Biochemist: The target is human SET domain-containing protein 9, or SETD9, and the binder is an 84-residue minibinder.

Target sequence: MPGRLLRGLWQRWRRYKYRFVPWIALNLSHNPRTLRYVPEESKDKVISDEDVLGTLLKVFQALFLNDFNKQSEILSMLPESVKSKYQDLLAVEHQGVKLLENRHQQQSTFKPEEILYKTLGFSVAQATSSLISAGKGVFVTKGLVPKGAVVSMYPGTVYQKYEPIFFQSIGNPFIFRCLDGVLIDGNDKGISKVVYRSCNGRDRLGPLKMSDSTWLTSEIHNPLAVGQYVNNCSNDRAANVCYQEFDVPAVFPIELKQYLPNIAYSYDKQSPLRCVVLVALRDINQGEELFSNYYTIVS

Starting binder: KVRITIEGSDPLKIVQIIDRALQIADSLGGEMYMELRVEYSGDKKTWTVKITVEGLSEEDAQRFAEQIRKIAEQLGVKVEVTIE

Backbone model:
């Protein structure tokens, strides 16, 4: 009995370690190994899943309406249950009211970070980190972030256990490990970028994308999708955000999925899509850089 | 459109082909798509990589395909390349 159980555990571990062994071997040359993972106390959620969902829906709805001219063509290809949510806006557009059309065009010219500010009362963006040699960081550029606010999302391709991440892990500091072993590859370059785009193309419904691919570009449409650039805390810089895992519910509006910066690697509809949000641990003032608490595997 | 299928049991050789393909496609302005699969047979594992590159002229596609076949032959890795 004990030998059989130990053998079973060793075989499971051997298969799991092969998910990372080539990554470790190929990354041992001269750089710190970065497999990000959260502390176990991150099980204690700061806000409810309903609050996370409500915030994402509010932001994504505002982003959708800001670009409604392009969205009306997408809506024509969707079920009536979806189109009926927008009948008033579609009716006004069809009546040819030039004043309203001009206001829609002016509103659709708002930058995503302005929409974020109008919606949540704050905005965030990437910039050069205040930490020497840290590269990019994420800053509160406008407004005040209240404690418990969703501030950012960790973008990337989502891998379940036993899914192949080997080549994606080579030279990749942006792999995030969830508490249950789900991985998110937040690298916006190289093999990781190609894999994400391939999954996005696979899941597309005509012109409607089932995930946001713009976080891979210089023009980000979801301004929350910068979480891979939030730097780790230090002795001199206490964490002001934490990670919180969130599974996208089945009732998530299909027309808003285009703003989710995550996509499942495999086409398996039995598992919900995992997302990771960053939640404020305290009020965060304009101009402050975001810092999280995560561990890095160093070899 | 260029389609590449790479099969092998040595992932370090496979990654060299993938890196070269990325480099060439980027220099030619092609857009790359990729799917990876791993198959186990006892303790032996085989990697299968399927790559599609779009947006190349017919001439550039031929050059790309020939370069990929050449590096695969040098490394002893099985590769199938087709152009559509």
């Amino acid at each position: 009995m004990p030998g059989r159980l130990l053998r079973g555990l060793w075989q499971r571990w051997r298969r799991y370690k092969y998910r990372f062994v080539p990554w470790i071997a190929l990354n041992l040359s001269h750089n710190p190994r970065t497999l990000r993972y959260v502390p176990e106390e991150s099980k204690d959620k700061v806000i409810s899943d309903e609050d996370v969902l409500g915030t994402l829906l509010k932001v994504f709805q505002a982003l959708f309406l800001n670009d409604f001219n392009k969205q009306s063509e997408i809506l024509s290809m969707l079920p009536e249950s979806v189109k009926s949510k927008y009948q008033d806006l579609l009716a006004v557009e069809h009546q040819g009211v030039k004043l309203l059309e001009n206001r829609h065009q002016q509103q659709s010219t708002f930058k995503p970070e302005e929409i974020l500010y109008k919606t949540l009362g704050f905005s965030v963006a990437q910039a050069t980190s205040s930490l020497i040699s840290a590269g990019k960081g994420v800053f509160v550029t406008k407004g005040l972030v209240p404690k418990g606010a969703v501030v950012s999302m960790y973008p990337g391709t989502v891998y379940q256990k036993y899914e192949p991440i080997f080549f994606q892990s080579i030279g990749n500091p942006f792999i995030f490990r969830c508490l249950d072993g789900v991985l998110i590859d937040g690298n916006d370059k190289g093999i990781s970028k190609v894999v994400y785009r391939s999954c996005n193309g696979r899941d597309r419904l005509g012109p409607l994308k089932m995930s946001d691919s713009t976080w891979l570009t210089s023009e980000i449409h979801n301004p929350l999708a910068v979480g891979q650039y939030v730097n780790n805390c230090s002795n001199d810089r206490a964490a002001n955000v934490c990670y919180q895992e969130f599974d996208v519910p089945a009732v998530f509006p299909i027309e808003l999925k285009q703003y989710l910066p995550n996509i499942a690697y495999s086409y398996d509809k039995q598992s919900p899509l995992r997302c990771v949000v960053l939640v404020a641990l305290r009020d965060i003032n304009q101009g402050e850089e975001l810092f999280s608490n995560y561990y890095t595997i160093v070899s | 459109k260029v389609r590449i299928t790479i099969e092998g049991s040595d992932p370090l050789k496979i990654v060299q082909i993938i890196d070269r393909a990325l480099q060439i496609a980027d220099s030619l302005g092609g857009e790359m798509y990729m799917e990876l699969r791993v198959e186990y047979s006892g303790d032996k594992k085989t990697w299968t990589v399927k790559i599609t590159v779009e947006g190349l002229s017919e001439e550039d596609a031929q050059r790309f395909a020939e370069q990929i076949r050449k590096i695969a032959e040098q490394l002893g890795v099985k590769v199938e390349v087709t152009i559509e």

Where do they meet?

Structural biologist: At a largely helical patch of SETD9 that includes F166, F167, I191, V194, V195, R197 and S198. The binder covers it with its first helix and its second and third strands. All structures and binding effects here are computed, and only experiments could confirm them.

Biochemist: What does M32Y, on the binder's second strand, do?

Structural biologist: It is expected to hurt, so the starting binder remains the working design. Methionine rests against target V194, whereas the tyrosine variant cannot be placed reliably. A bulky, rigid ring may fit poorly here.

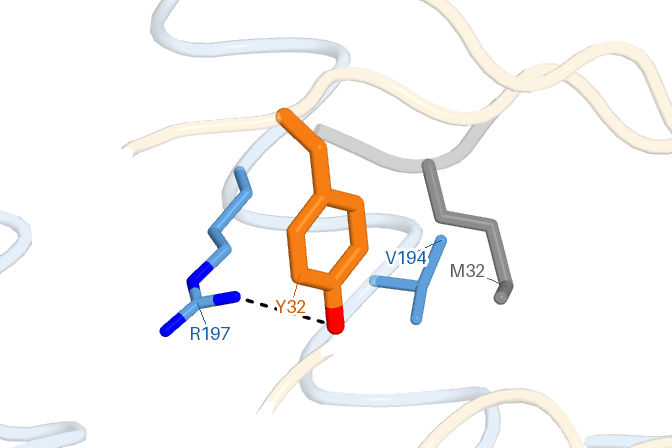
Binder M32Y near target V194 and R197, with the old side chain gray, the new one orange and target residues blue. Each close-up shows one of several predicted models, with close polar atoms joined by dashes; some don't hold up in repeat predictions, and the text doesn't count them.

Biochemist: And M32Q together with K45W, on the third strand?

Structural biologist: Predicted affinity increases, and both replacements enter the working design. Glutamine keeps the contact with target V194 and adds a backbone hydrogen bond to R197. Where lysine only grazes target Y18, tryptophan lies against Y18 and R19. Binder L22 and Y40 pick up target V194 and R19 respectively, though binder E31 loses its salt bridge to R197. This round cannot say which replacement supplies the benefit.

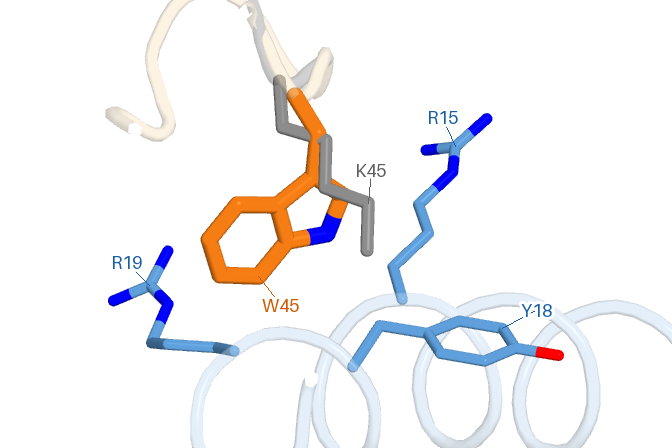
Binder K45W with target R15, Y18 and R19.

Biochemist: What about W47F, also on the third strand?

Structural biologist: The prediction is essentially unchanged, so tryptophan stays. Either ring meets target F166 and F167, suggesting that the smaller aromatic can do the same job. Elsewhere, some contacts form and others disappear.

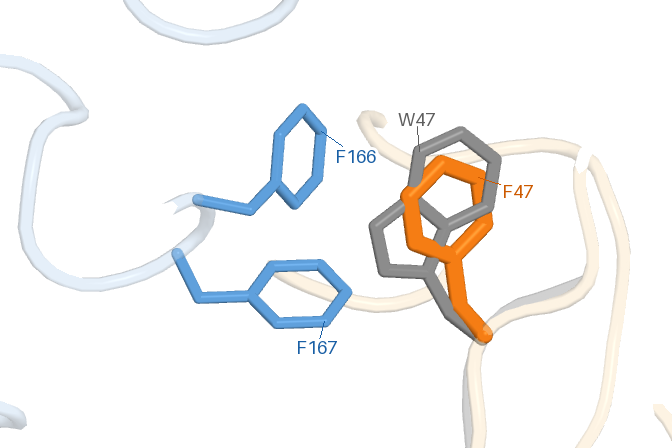
Binder W47F with target F166 and F167.

Biochemist: How does M34V, on the second strand, fare?

Structural biologist: It comes out far behind in the prediction and is dropped. Methionine touches target V194 and makes a backbone hydrogen bond to S198. With valine there is no dependable binding arrangement, perhaps because it is too short to fill the space.

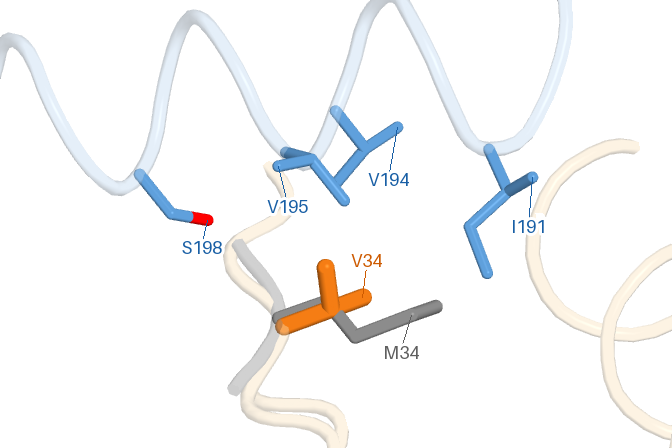
Binder M34V with target I191, V194, V195 and S198.

Biochemist: Suppose P11L, in the first helix, comes with Q32M?

Structural biologist: Predicted affinity decreases sharply, and neither is kept. In the working design, proline contacts target L26 and F167, while glutamine engages V194 and R197. The variant's placement is too uncertain to show new contacts, and either replacement, or both, could be responsible.

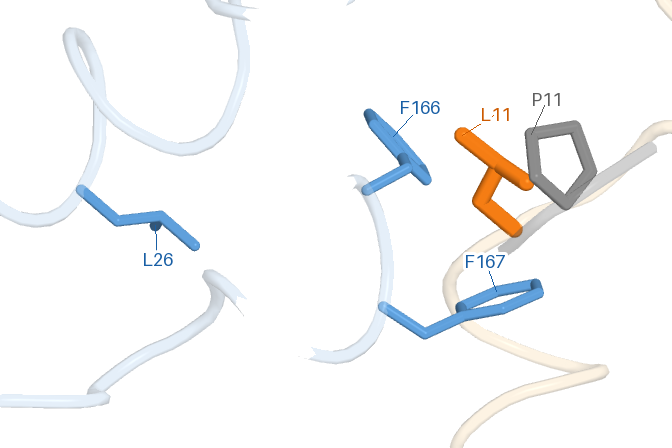
Binder P11L with target L26, F166 and F167.

Biochemist: What happens with Y33S, on the second strand?

Structural biologist: It is expected to hurt badly, so tyrosine remains. Its ring lies against target R197, and with serine the binder has no convincing position on the target. Arginine often favors a broad aromatic face, which a small hydroxyl side chain probably cannot replace.

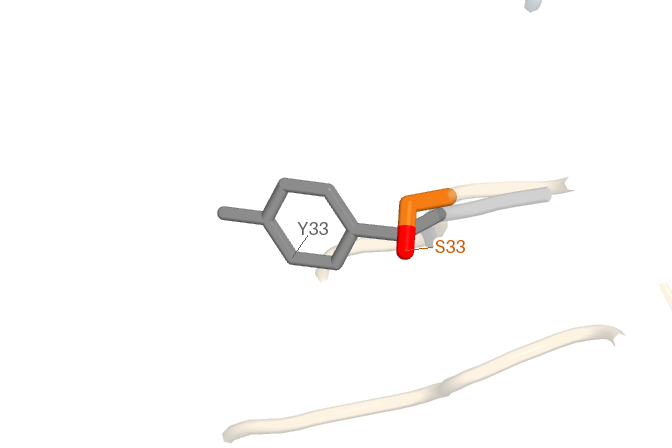
Binder Y33S, with no target residue close enough to be drawn.

Biochemist: And M34I, next door?

Structural biologist: It comes out slightly ahead in the prediction and joins the working design. Isoleucine retains the contact with target V194 and the backbone hydrogen bond to S198, while also reaching I191 and V195. Binder E31 regains its salt bridge, and binder Y40 leaves target R19. Isoleucine branches like valine but has an extra carbon, which may supply the reach this hydrophobic spot needs.

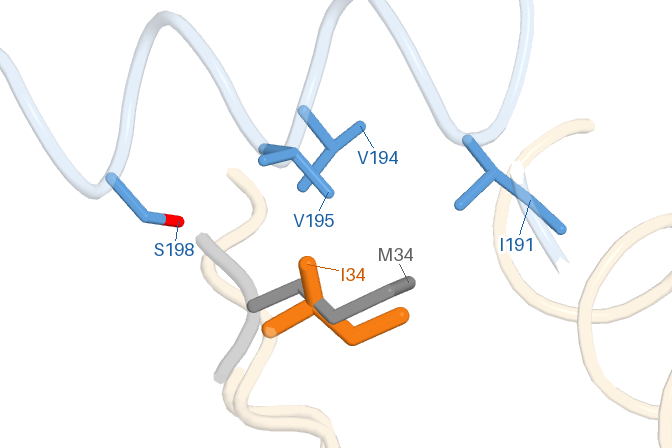
Binder M34I with target I191, V194, V195 and S198.

Biochemist: What does P11V do in the first helix?

Structural biologist: Predicted affinity decreases, so proline stays. Valine touches target F166 as well as proline's partner F167, and some contacts appear elsewhere. However, binder E31 loses both its packing and its salt bridge with target R197, and binder Y33 leaves target S198. Proline's constrained backbone may help seat the binder in a way that extra hydrophobic surface cannot.

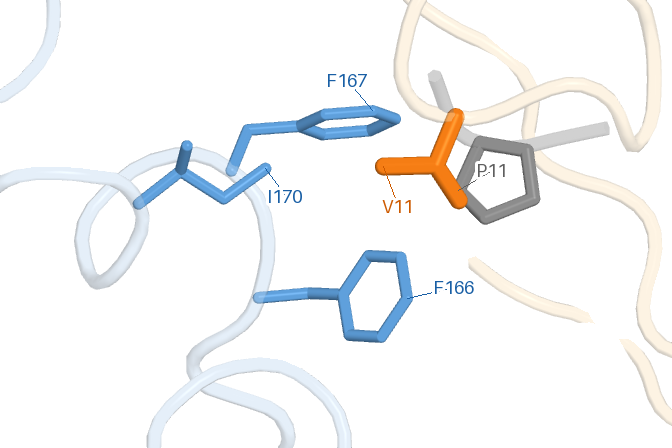
Binder P11V with target F166, F167 and I170.

Biochemist: How about L36I, on the second strand?

Structural biologist: That is expected to help, and it is carried forward. Leucine contacts target F167 and I191. Isoleucine keeps F167, gives up I191 and gains a backbone hydrogen bond to Y265. Side chains that branch near the backbone suit strands, so it may steady this one.

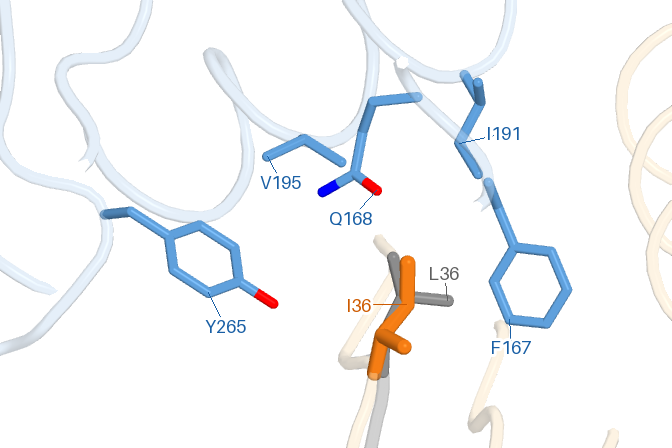
Binder L36I with target F167, Q168, I191, V195 and Y265.

Biochemist: What comes of L22F, in the first helix?

Structural biologist: It comes out about level in the prediction and is not adopted. Leucine meets target I191 and V194, and phenylalanine adds G190. Among other shifts, binder D43 gains a salt bridge to target R15, while binder I18 loses target F167. The ring seems to be accommodated without net benefit.

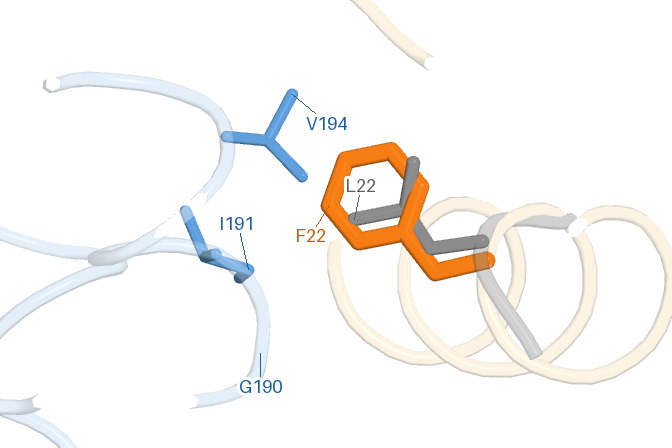
Binder L22F with target G190, I191 and V194.

Biochemist: And L22I at the same position?

Structural biologist: Predicted affinity increases, and the working design takes isoleucine. It touches target I191 and V194 just as leucine does, so the contacts alone do not explain the gain. The binder does shift on the target, possibly into a closer fit.

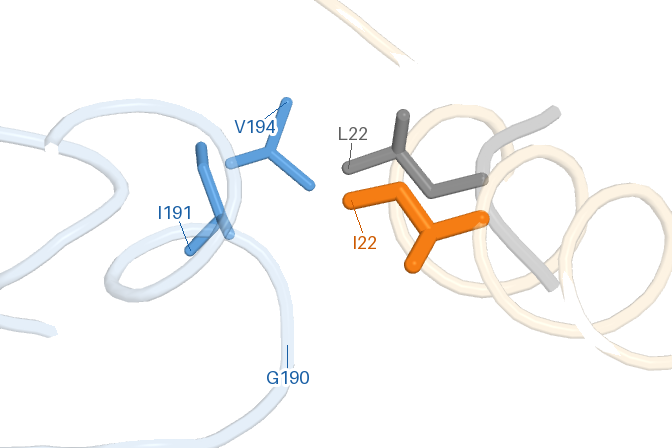
Binder L22I with target G190, I191 and V194.

Biochemist: What about L12Y, earlier in that helix?

Structural biologist: Predicted affinity hardly moves, and leucine stays. It has no consistent partner in the working design, whereas tyrosine reaches target L28. Binder V38 and W45 also pick up target F166 and P22 respectively, but these additions apparently count for little.

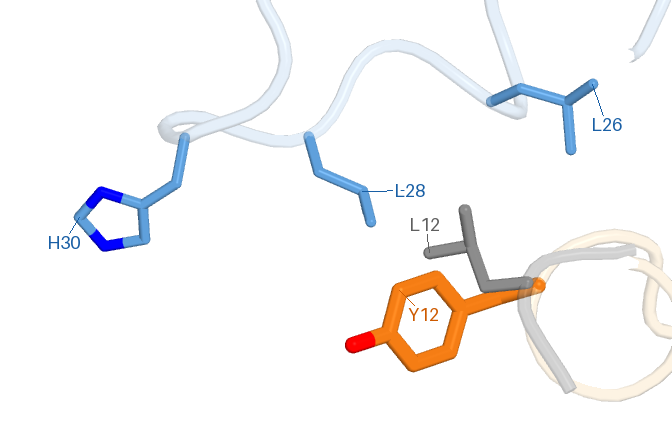
Binder L12Y with target L26, L28 and H30.

Biochemist: How does a round with W47I, on the third strand, go?

Structural biologist: It comes out far behind in the prediction, so tryptophan is retained. Isoleucine still touches target F166 and F167, and binder I36 and V38 gain contacts, although binder E31 no longer rests against target R197. Those changes hardly explain so large a drop. Since phenylalanine is tolerated, the likely need is an aromatic ring against the target's own rings.

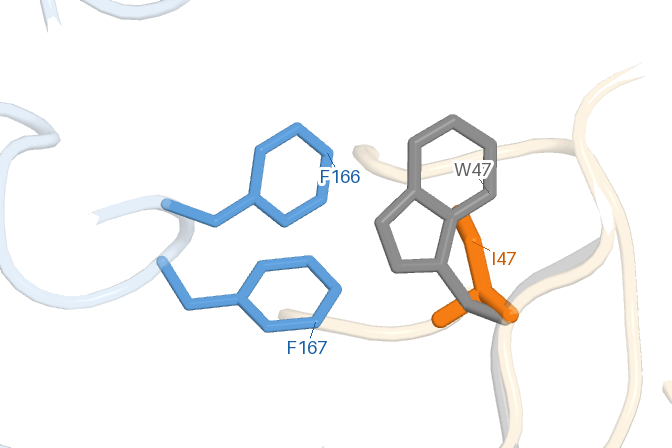
Binder W47I with target F166 and F167.

Biochemist: And I34Y on the second strand, with W45M on the third?

Structural biologist: The pair is expected to hurt greatly and is set aside. Isoleucine nestles against target I191, V194 and V195, while binder W45 by now has no lasting contact. The variant yields no trustworthy arrangement. Crowding by tyrosine is plausible, but this round does not separate the replacements.

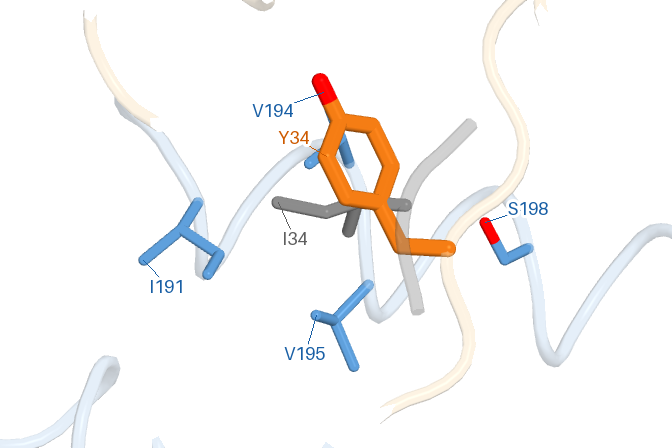
Binder I34Y with target I191, V194, V195 and S198.

Biochemist: Which design is best overall?

Structural biologist: The one carrying L22I, M32Q, M34I, L36I and K45W. It comes out far ahead of the start in the prediction, with a confidently modelled interface.

Its sequence is: KVRITIEGSDPLKIVQIIDRAIQIADSLGGEQYIEIRVEYSGDKWTWTVKITVEGLSEEDAQRFAEQIRKIAEQLGVKVEVTIE

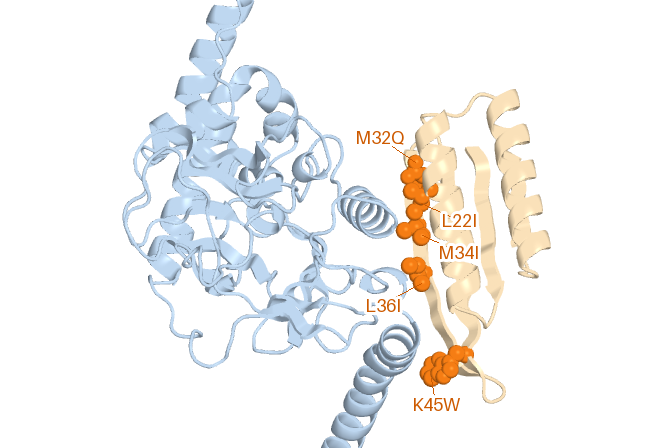
The whole final complex, with the target pale blue, the binder pale orange and side chains that differ from the start as orange spheres.

Biochemist: So what does this target want from a binder?

Structural biologist: The predictions favor hydrophobic cover over two neighboring patches. Around target F166 and F167 sit binder P11, I14, V15, I18, I36, W47 and V49, with proline preferred at 11, isoleucine at 36 and an aromatic at 47. Over target I191, V194 and V195, isoleucine does best among the residues tried at binder positions 22 and 34.

Along target R197 and S198, the favored design offers a salt bridge from E31, the ring of Y33 and a backbone hydrogen bond from I34. Binder Q32 and W45 are supported only as a pair.

The predictions argue against tyrosine at binder position 32, serine at 33, valine at 11 or 34, and isoleucine at 47, as well as the combinations P11L with Q32M and I34Y with W45M. Larger rings at 12 or 22 add contacts without a predicted gain, so side-chain shape appears to matter more than simply touching more of the target.